Engineer: A helix-borne phenylalanine marks this site on a Vibrio nuclear transport factor 2 family protein. The target is: MEISKSTVVARAISDATPSSTESFDVEVIKSIDASWERALNEGARSVVENLLHHDFVWVHNQAEMIQHSKSDFLEFFDTAFLSSVQRSASTRTGTRNQRHVKVLTHSETAVVYGFTDVKRAGGNVTELDTRPLLVFHFMRTYVKSPNGYLLLANHTMLLSESK

The starting nanobody is: EVQLVESGGGLVQPGGSLRLSCAASGYTVSNAYNGWYRQAPGKGREFVAAISSFGRTDYADSVKGRFTISRDNSKNTVYLQMNSLRAEDTAVYYCAADPLDLGPVAYWGQGTQVTVSS

Backbone model:
Amino acid sequence: MEISKSTVVARAISDATPSSTESFDVEVIKSIDASWERALNEGARSVVENLLHHDFVWVHNQAEMIQHSKSDFLEFFDTAFLSSVQRSASTRTGTRNQRHVKVLTHSETAVVYGFTDVKRAGGNVTELDTRPLLVFHFMRTYVKSPNGYLLLANHTMLLSESK
Amino acid sequence: EVQLVESGGGLVQPGGSLRLSCAASGYTVSNAYNGWYRQAPGKGREFVAAISSFGRTDYADSVKGRFTISRDNSKNTVYLQMNSLRAEDTAVYYCAADPLDLGPVAYWGQGTQVTVSS
Repeated sequence: MEISKSTVVARAISDATPSSTESFDVEVIKSIDASWERALNEGARSVVENLLHHDFVWVHNQAEMIQHSKSDFLEFFDTAFLSSVQRSASTRTGTRNQRHVKVLTHSETAVVYGFTDVKRAGGNVTELDTRPLLVFHFMRTYVKSPNGYLLLANHTMLLSESK
Repeated sequence: EVQLVESGGGLVQPGGSLRLSCAASGYTVSNAYNGWYRQAPGKGREFVAAISSFGRTDYADSVKGRFTISRDNSKNTVYLQMNSLRAEDTAVYYCAADPLDLGPVAYWGQGTQVTVSS
């Protein structure tokens, strides 16, 4: 019966500086994840479409909603950013800022997790901005493909709101 | 899939009251952002009231103390109680939702006309 080597390997990794290959993948994944947040903030449909794995799933803790595929999410995305009121040049989606972002890599999988601070846009000409700052927890799973990393799964949890 | 259907608009005299209803389907209102907006002739659509995912309510200054937003989770319905109505409240009122809190209002109802005149 062989002694468990998993405990020893886990200890050997805990204090190591990532290799140049691992550091490159971490920086690439962080950049990709930042572009996901930016694309949502700006309504950049082509960026979102090119990033998503065909089997993409987004699990939300609110509204009892799950997007079960890339196409399910893109339909929602088009609805959210194509409403007649939102098509005017004066509308904005707000801001999305990440905090405490961490990356785990294993084989051809990367997991990004942290917080996103979201401020929803309101009208700014004749309306008060009544939308609070929202805080989300997130965990996103990326998988390697021939053309880079694709976003396979997104799990977000609405934690709080503040003014 | 997601639908918002407003009802309860009509003609009312100044000082009167109306209750607007917004029946939602395709999502659960209980922990989603829902709001009411209005558009008077020749004007842009303006914010009236909102109820947040956590149940906090917000109002435009022009309606504070007169209008109350609420929801009935068992009926999946959002309400706007409008009291002490004034001529300047005349508008098409729209139910709005951002069920995933992504920032933009994602869904709108078709609107219901409220007319305040003597």

Analyst: Every structure and binding outcome here comes from computation rather than experiment. At the start, the binder's CDR3 lies against that phenylalanine, target F76, and forms salt bridges with target R120. CDR1 meets the target around A63, and CDR2 around E161.

Engineer: Each candidate makes one replacement in the binder that is the current lead. Which direction does predicted binding move with F54T?

Analyst: Sharply downward. This CDR2 ring rests on the target strand from L158 to E161. Threonine probably covers too little of it, though the candidate has no reliable pose to inspect.

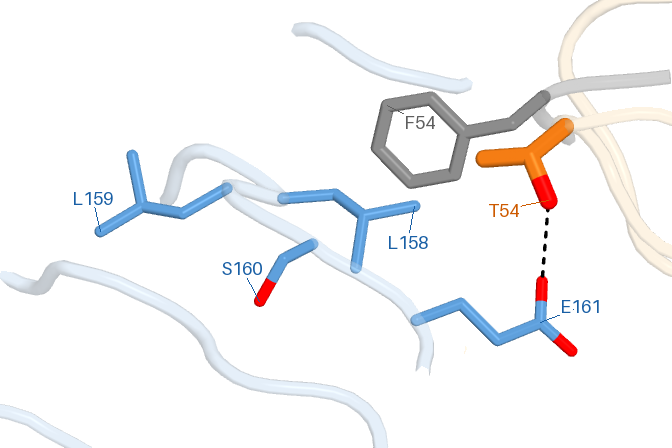
Binder F54T beside target L158 to E161, with the old side chain gray, the new one orange and target residues blue. Each close-up shows one of several predicted models, with close polar atoms joined by dashes; a bond that most other predictions lack is treated as absent in the text.

Engineer: Does L100Y, in CDR3, represent an improvement?

Analyst: No, a large predicted regression. Leucine nestles against target H60, M65 and F76. Tyrosine's placement is uncertain, but its rigid ring may be too bulky there.

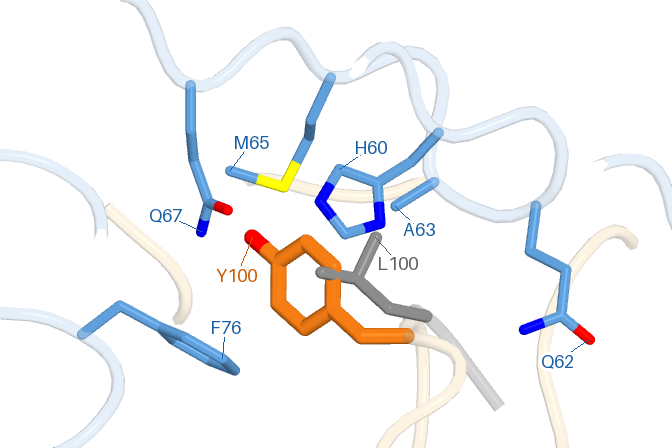
Binder L100Y with target H60, M65 and F76.

Engineer: Describe the predicted consequence of Y33K.

Analyst: Decline, and a steep one. The CDR1 tyrosine lies against target R120 and R131. Lysine plausibly repels those arginines, although no dependable structure emerges to show it.

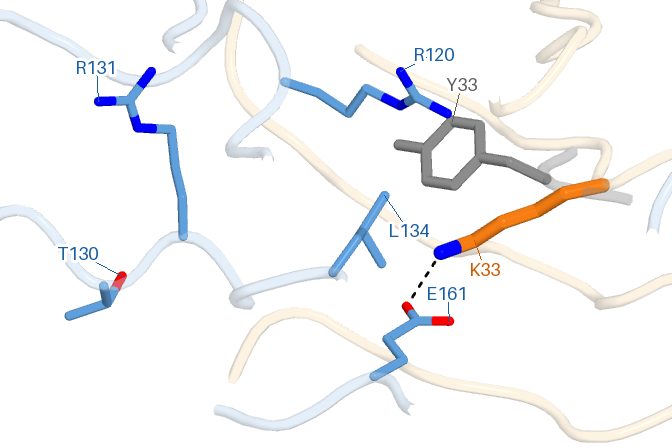
Binder Y33K near target R120 and R131.

Engineer: Does L100S reduce affinity?

Analyst: Yes, predicted affinity decreases. The pose is unresolved, but small, polar serine presumably cannot fill leucine's space between target M65 and F76.

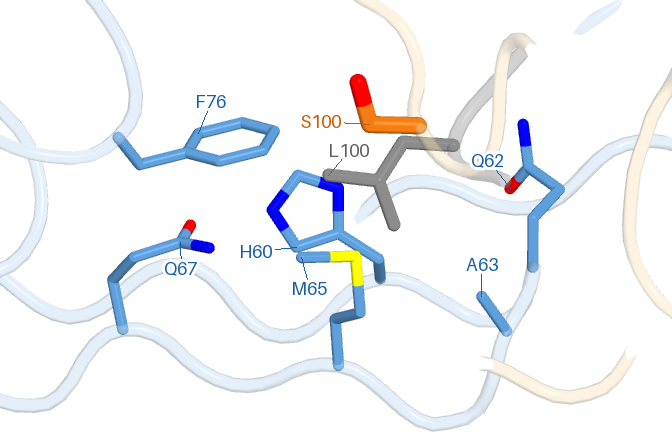
Binder L100S with target H60, M65 and F76.

Engineer: Which way does binding move with N31D?

Analyst: Downward, in the prediction. This CDR1 asparagine hydrogen-bonds to the backbone of target N61 and A63, whereas aspartate only grazes target Q62 and A63. Binder Y27 and T28 lose contacts too. The likely cause is that aspartate's side chain cannot donate a hydrogen bond.

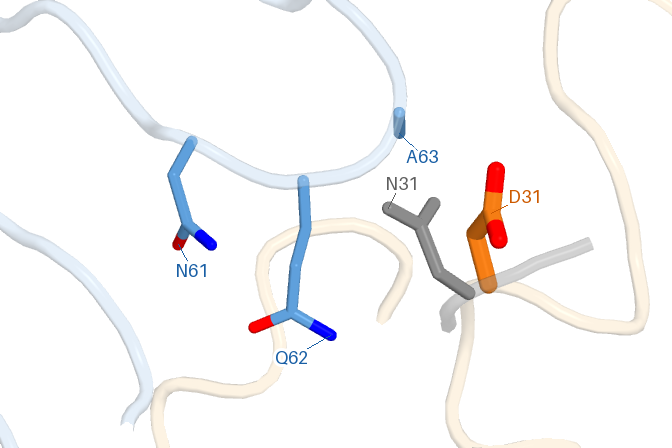
Binder N31D beside target N61, Q62 and A63.

Engineer: Is P99D an improvement?

Analyst: No, a computed regression. The CDR3 proline sits on target M65. Aspartate hydrogen-bonds to target H60 instead, but the binder shifts and its T28 and N31 lose contacts, which may outweigh the new bond.

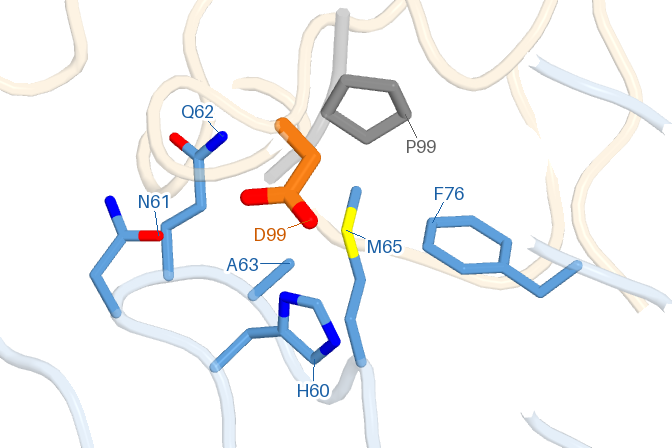
Binder P99D with target H60 and M65.

Engineer: A verdict on the predicted effect of L100M?

Analyst: Improvement. Methionine keeps leucine's contacts with target H60, M65 and F76 and its backbone hydrogen bond to target Q62, and also reaches target Q67. A longer, flexible nonpolar chain seems to fit better, even though binder Y27 and T28 lose contacts. This candidate becomes the current lead.

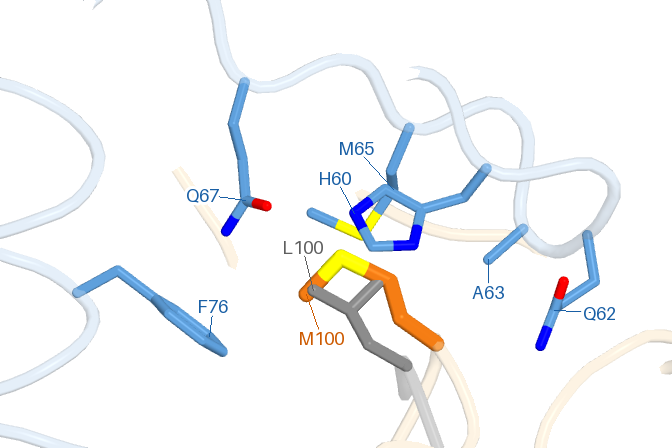
Binder L100M among target H60, M65, Q67 and F76.

Engineer: On that background, does F54T reduce affinity?

Analyst: Yes, predicted affinity falls steeply again. Phenylalanine still covers target L158, S160 and E161 in the current lead, and threonine yields no trustworthy pose. The ring appears to matter in both backgrounds.

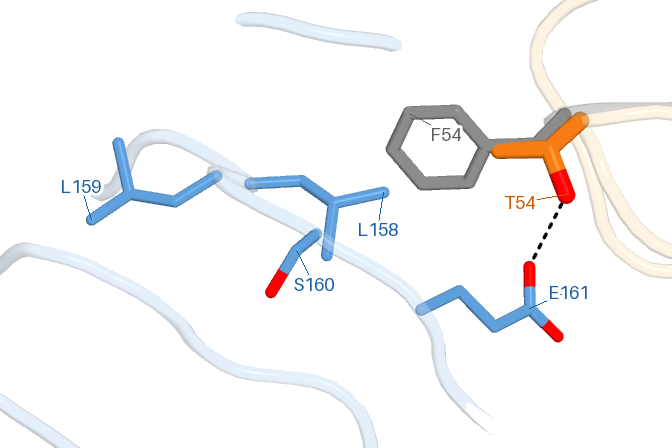
Binder F54T against target L158, S160 and E161.

Engineer: Where does binding go with D58N?

Analyst: Downward, as modelled. This CDR2 aspartate merely brushes target N124, and asparagine merely brushes target T130. Binder R56 leaves target P132 while other contacts form, so the contacts offer no clear explanation.

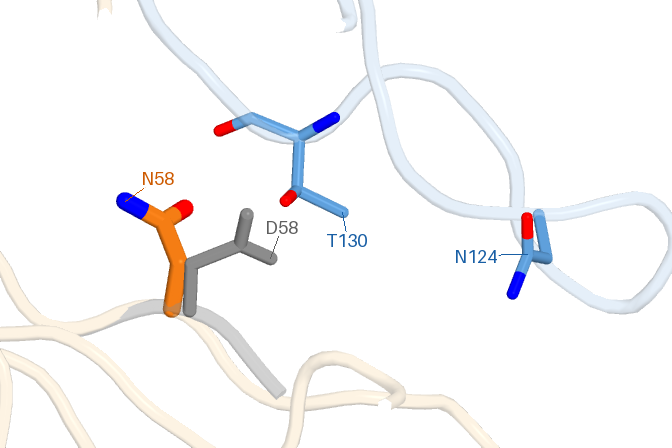
Binder D58N near target N124 and T130.

Engineer: Does P99R improve binding?

Analyst: No, a large regression is predicted, with no settled pose. Since aspartate also does worse, proline's compact contact with target M65, or its restraint of the loop, may be what counts.

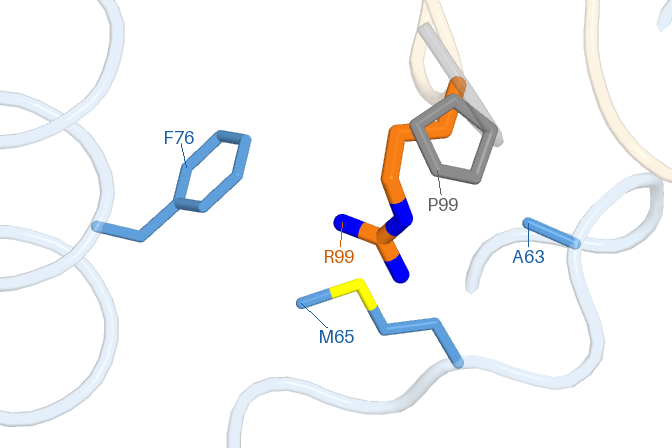
Binder P99R with target A63, M65 and F76.

Engineer: Sum up the computed effect of A106F.

Analyst: Decline. This CDR3 alanine touches target F76, and phenylalanine keeps that contact while adding target F81. The contacts do not explain the loss, but they show that extra packing is no guarantee of a gain.

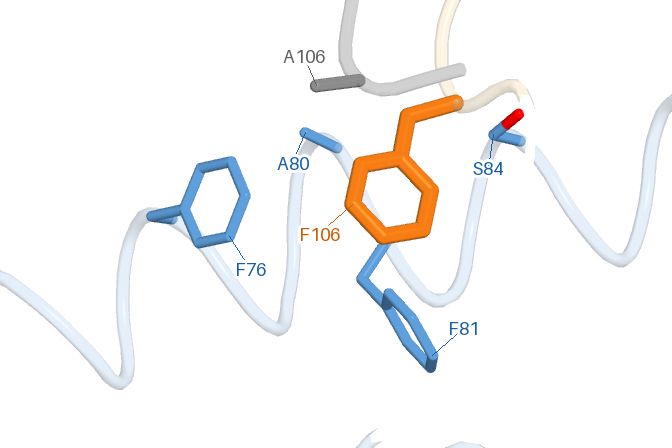
Binder A106F beside target F76 and F81.

Engineer: Does Y33D reduce affinity?

Analyst: Yes, expected affinity decreases. Aspartate trades tyrosine's packing on target R120 for a salt bridge, but the binder moves, and its M100 loses target H60 and the bond to target Q62. With both charges faring worse, a neutral ring seems the better partner for this arginine.

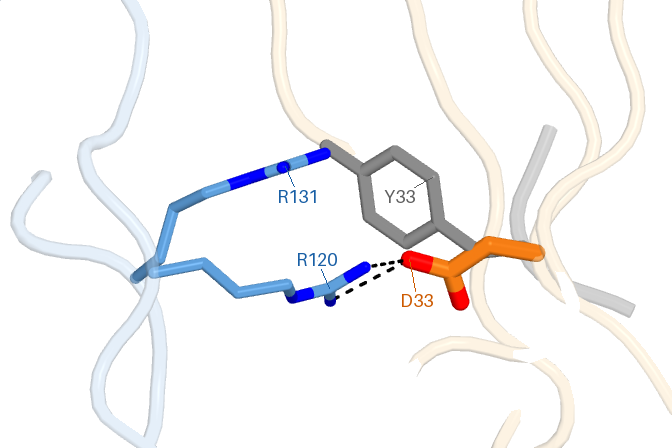
Binder Y33D near target R120 and R131.

Engineer: Which direction does binding take with Y107F?

Analyst: Downward, by prediction. This CDR3 ring stays on target F76 without its hydroxyl and adds target T79. Binder D101 loses target L158, and binder D58 comes near the like-charged target E161, so the cost may be indirect.

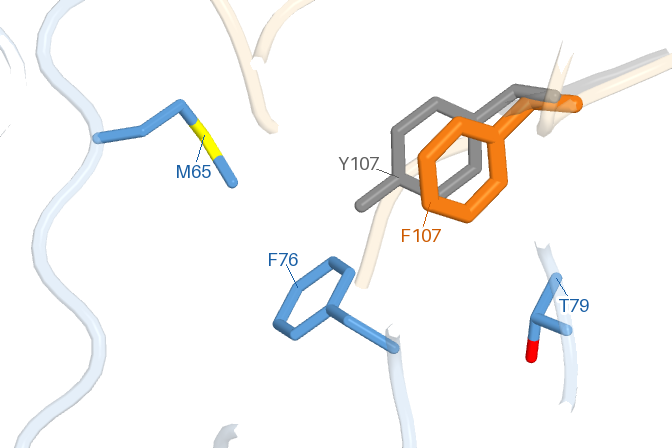
Binder Y107F with target F76 and T79.

Engineer: Does D101N represent an improvement?

Analyst: Yes, a predicted improvement. This CDR3 aspartate forms a salt bridge with target R120, hydrogen-bonds to target Q62 and lies against target L134, F136 and L158. Asparagine retains the L158 contact and hydrogen-bonds to that arginine, while binder L102 gains target H60. A neutral amide may be cheaper to bury among nonpolar residues. The current lead now carries L100M and D101N.

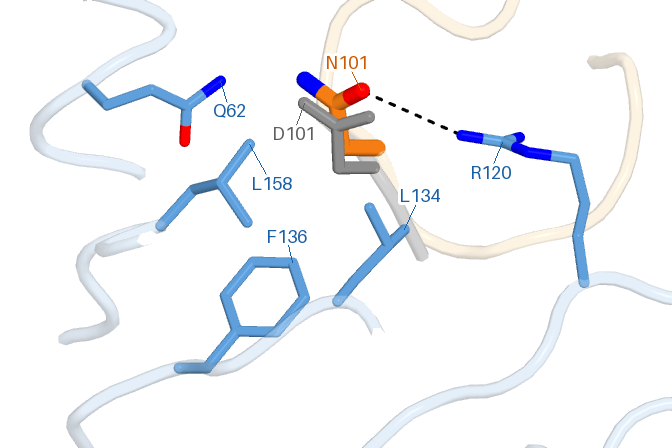
Binder D101N among target Q62, R120, L134, F136 and L158.

Engineer: And the modelled consequence of Y107L?

Analyst: Decline, by a wide margin. Leucine gives up target F76 and only skims target A80 and S83. The binder repositions, and its M100 and L102 lose contacts. Since phenylalanine also falls short, both the ring and the hydroxyl probably contribute.

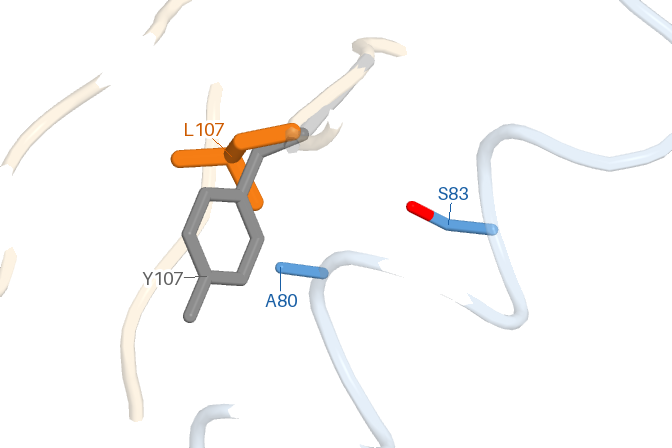
Binder Y107L near target A80 and S83, with the old binder laid onto the new pose.

Engineer: Does M100D reduce affinity?

Analyst: Yes, predicted affinity drops greatly. Aspartate keeps target H60 and M65 but loses target A63, Q67 and F76. Like serine, it is probably too short and polar, and its charge would be costly to bury.

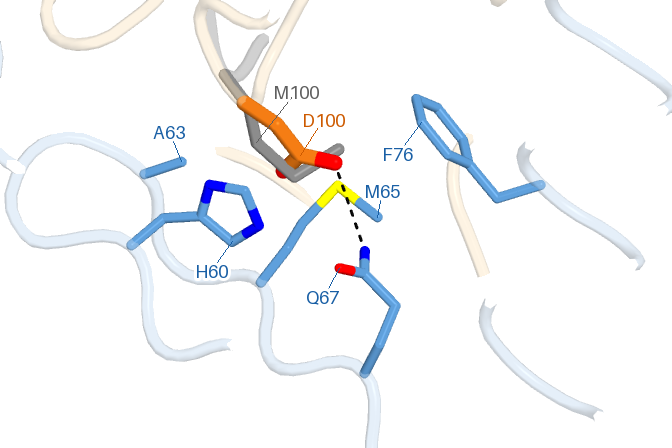
Binder M100D with target H60, A63, M65, Q67 and F76.

Engineer: Which way does binding move with P104V?

Analyst: Upward, in the prediction. Valine keeps this CDR3 proline's contacts with target A80 and F81, though not target S84. Next door, binder G103 swaps its hydrogen bond to target R120 for one to the backbone of target A121. Removing proline may let the loop settle, but the same swap accompanies Y107F, so it is not a sufficient explanation. This replacement is kept.

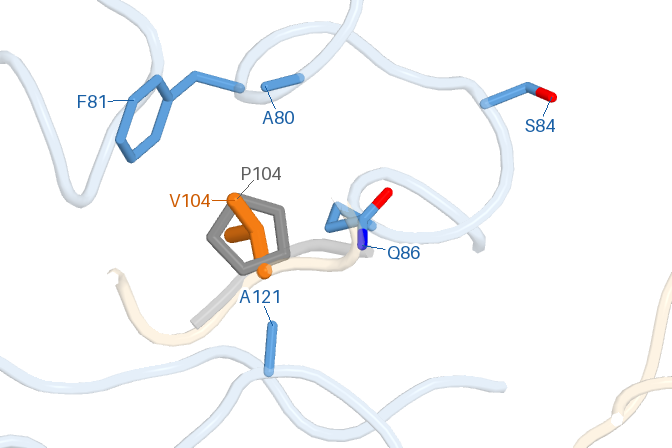
Binder P104V with target A80, F81, S84 and A121.

Engineer: Which design comes out best overall?

Analyst: The one combining L100M, D101N and P104V, predicted to bind far better than the start, with a confidently modelled interface: EVQLVESGGGLVQPGGSLRLSCAASGYTVSNAYNGWYRQAPGKGREFVAAISSFGRTDYADSVKGRFTISRDNSKNTVYLQMNSLRAEDTAVYYCAADPMNLGVVAYWGQGTQVTVSS

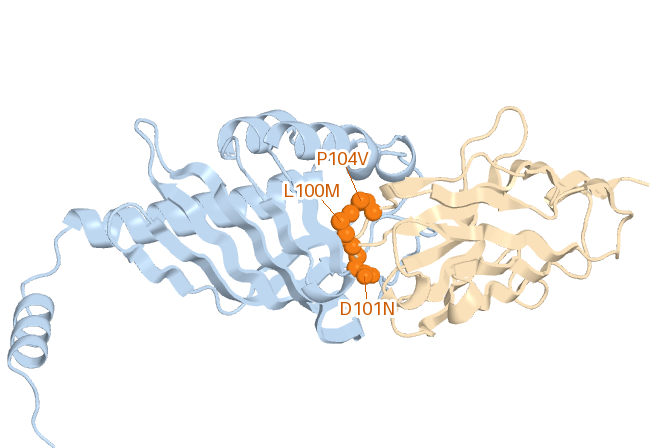
The final complex, with the target pale blue, the binder pale orange and binder M100, N101 and V104 as orange spheres.

Engineer: What does this target want from a binder?

Analyst: The predictions favor a CDR3 that covers the target's nonpolar surface with well-sized side chains. That means binder P99 on target M65, flexible binder M100 among target H60, M65 and F76, and binder V104 on target A80 and F81. Against target F76, they favor a small alanine at binder 106 and tyrosine at binder 107. Binder L102 also packs there, though no candidate varies it.

Around target R120, they favor aromatic Y33 and neutral N101 on the binder, with binder D98 supplying the salt bridge. They also favor keeping binder F54 on the strand around target L158, an amide at binder 31 and, for unclear reasons, aspartate at binder 58.

They disfavor charges at binder 31, 33, 99 and 100, a small polar or bulky aromatic residue at binder 100, and losing the rings at binder 54 and 107. A new hydrogen bond or salt bridge seems a poor trade when it displaces the contacts around it.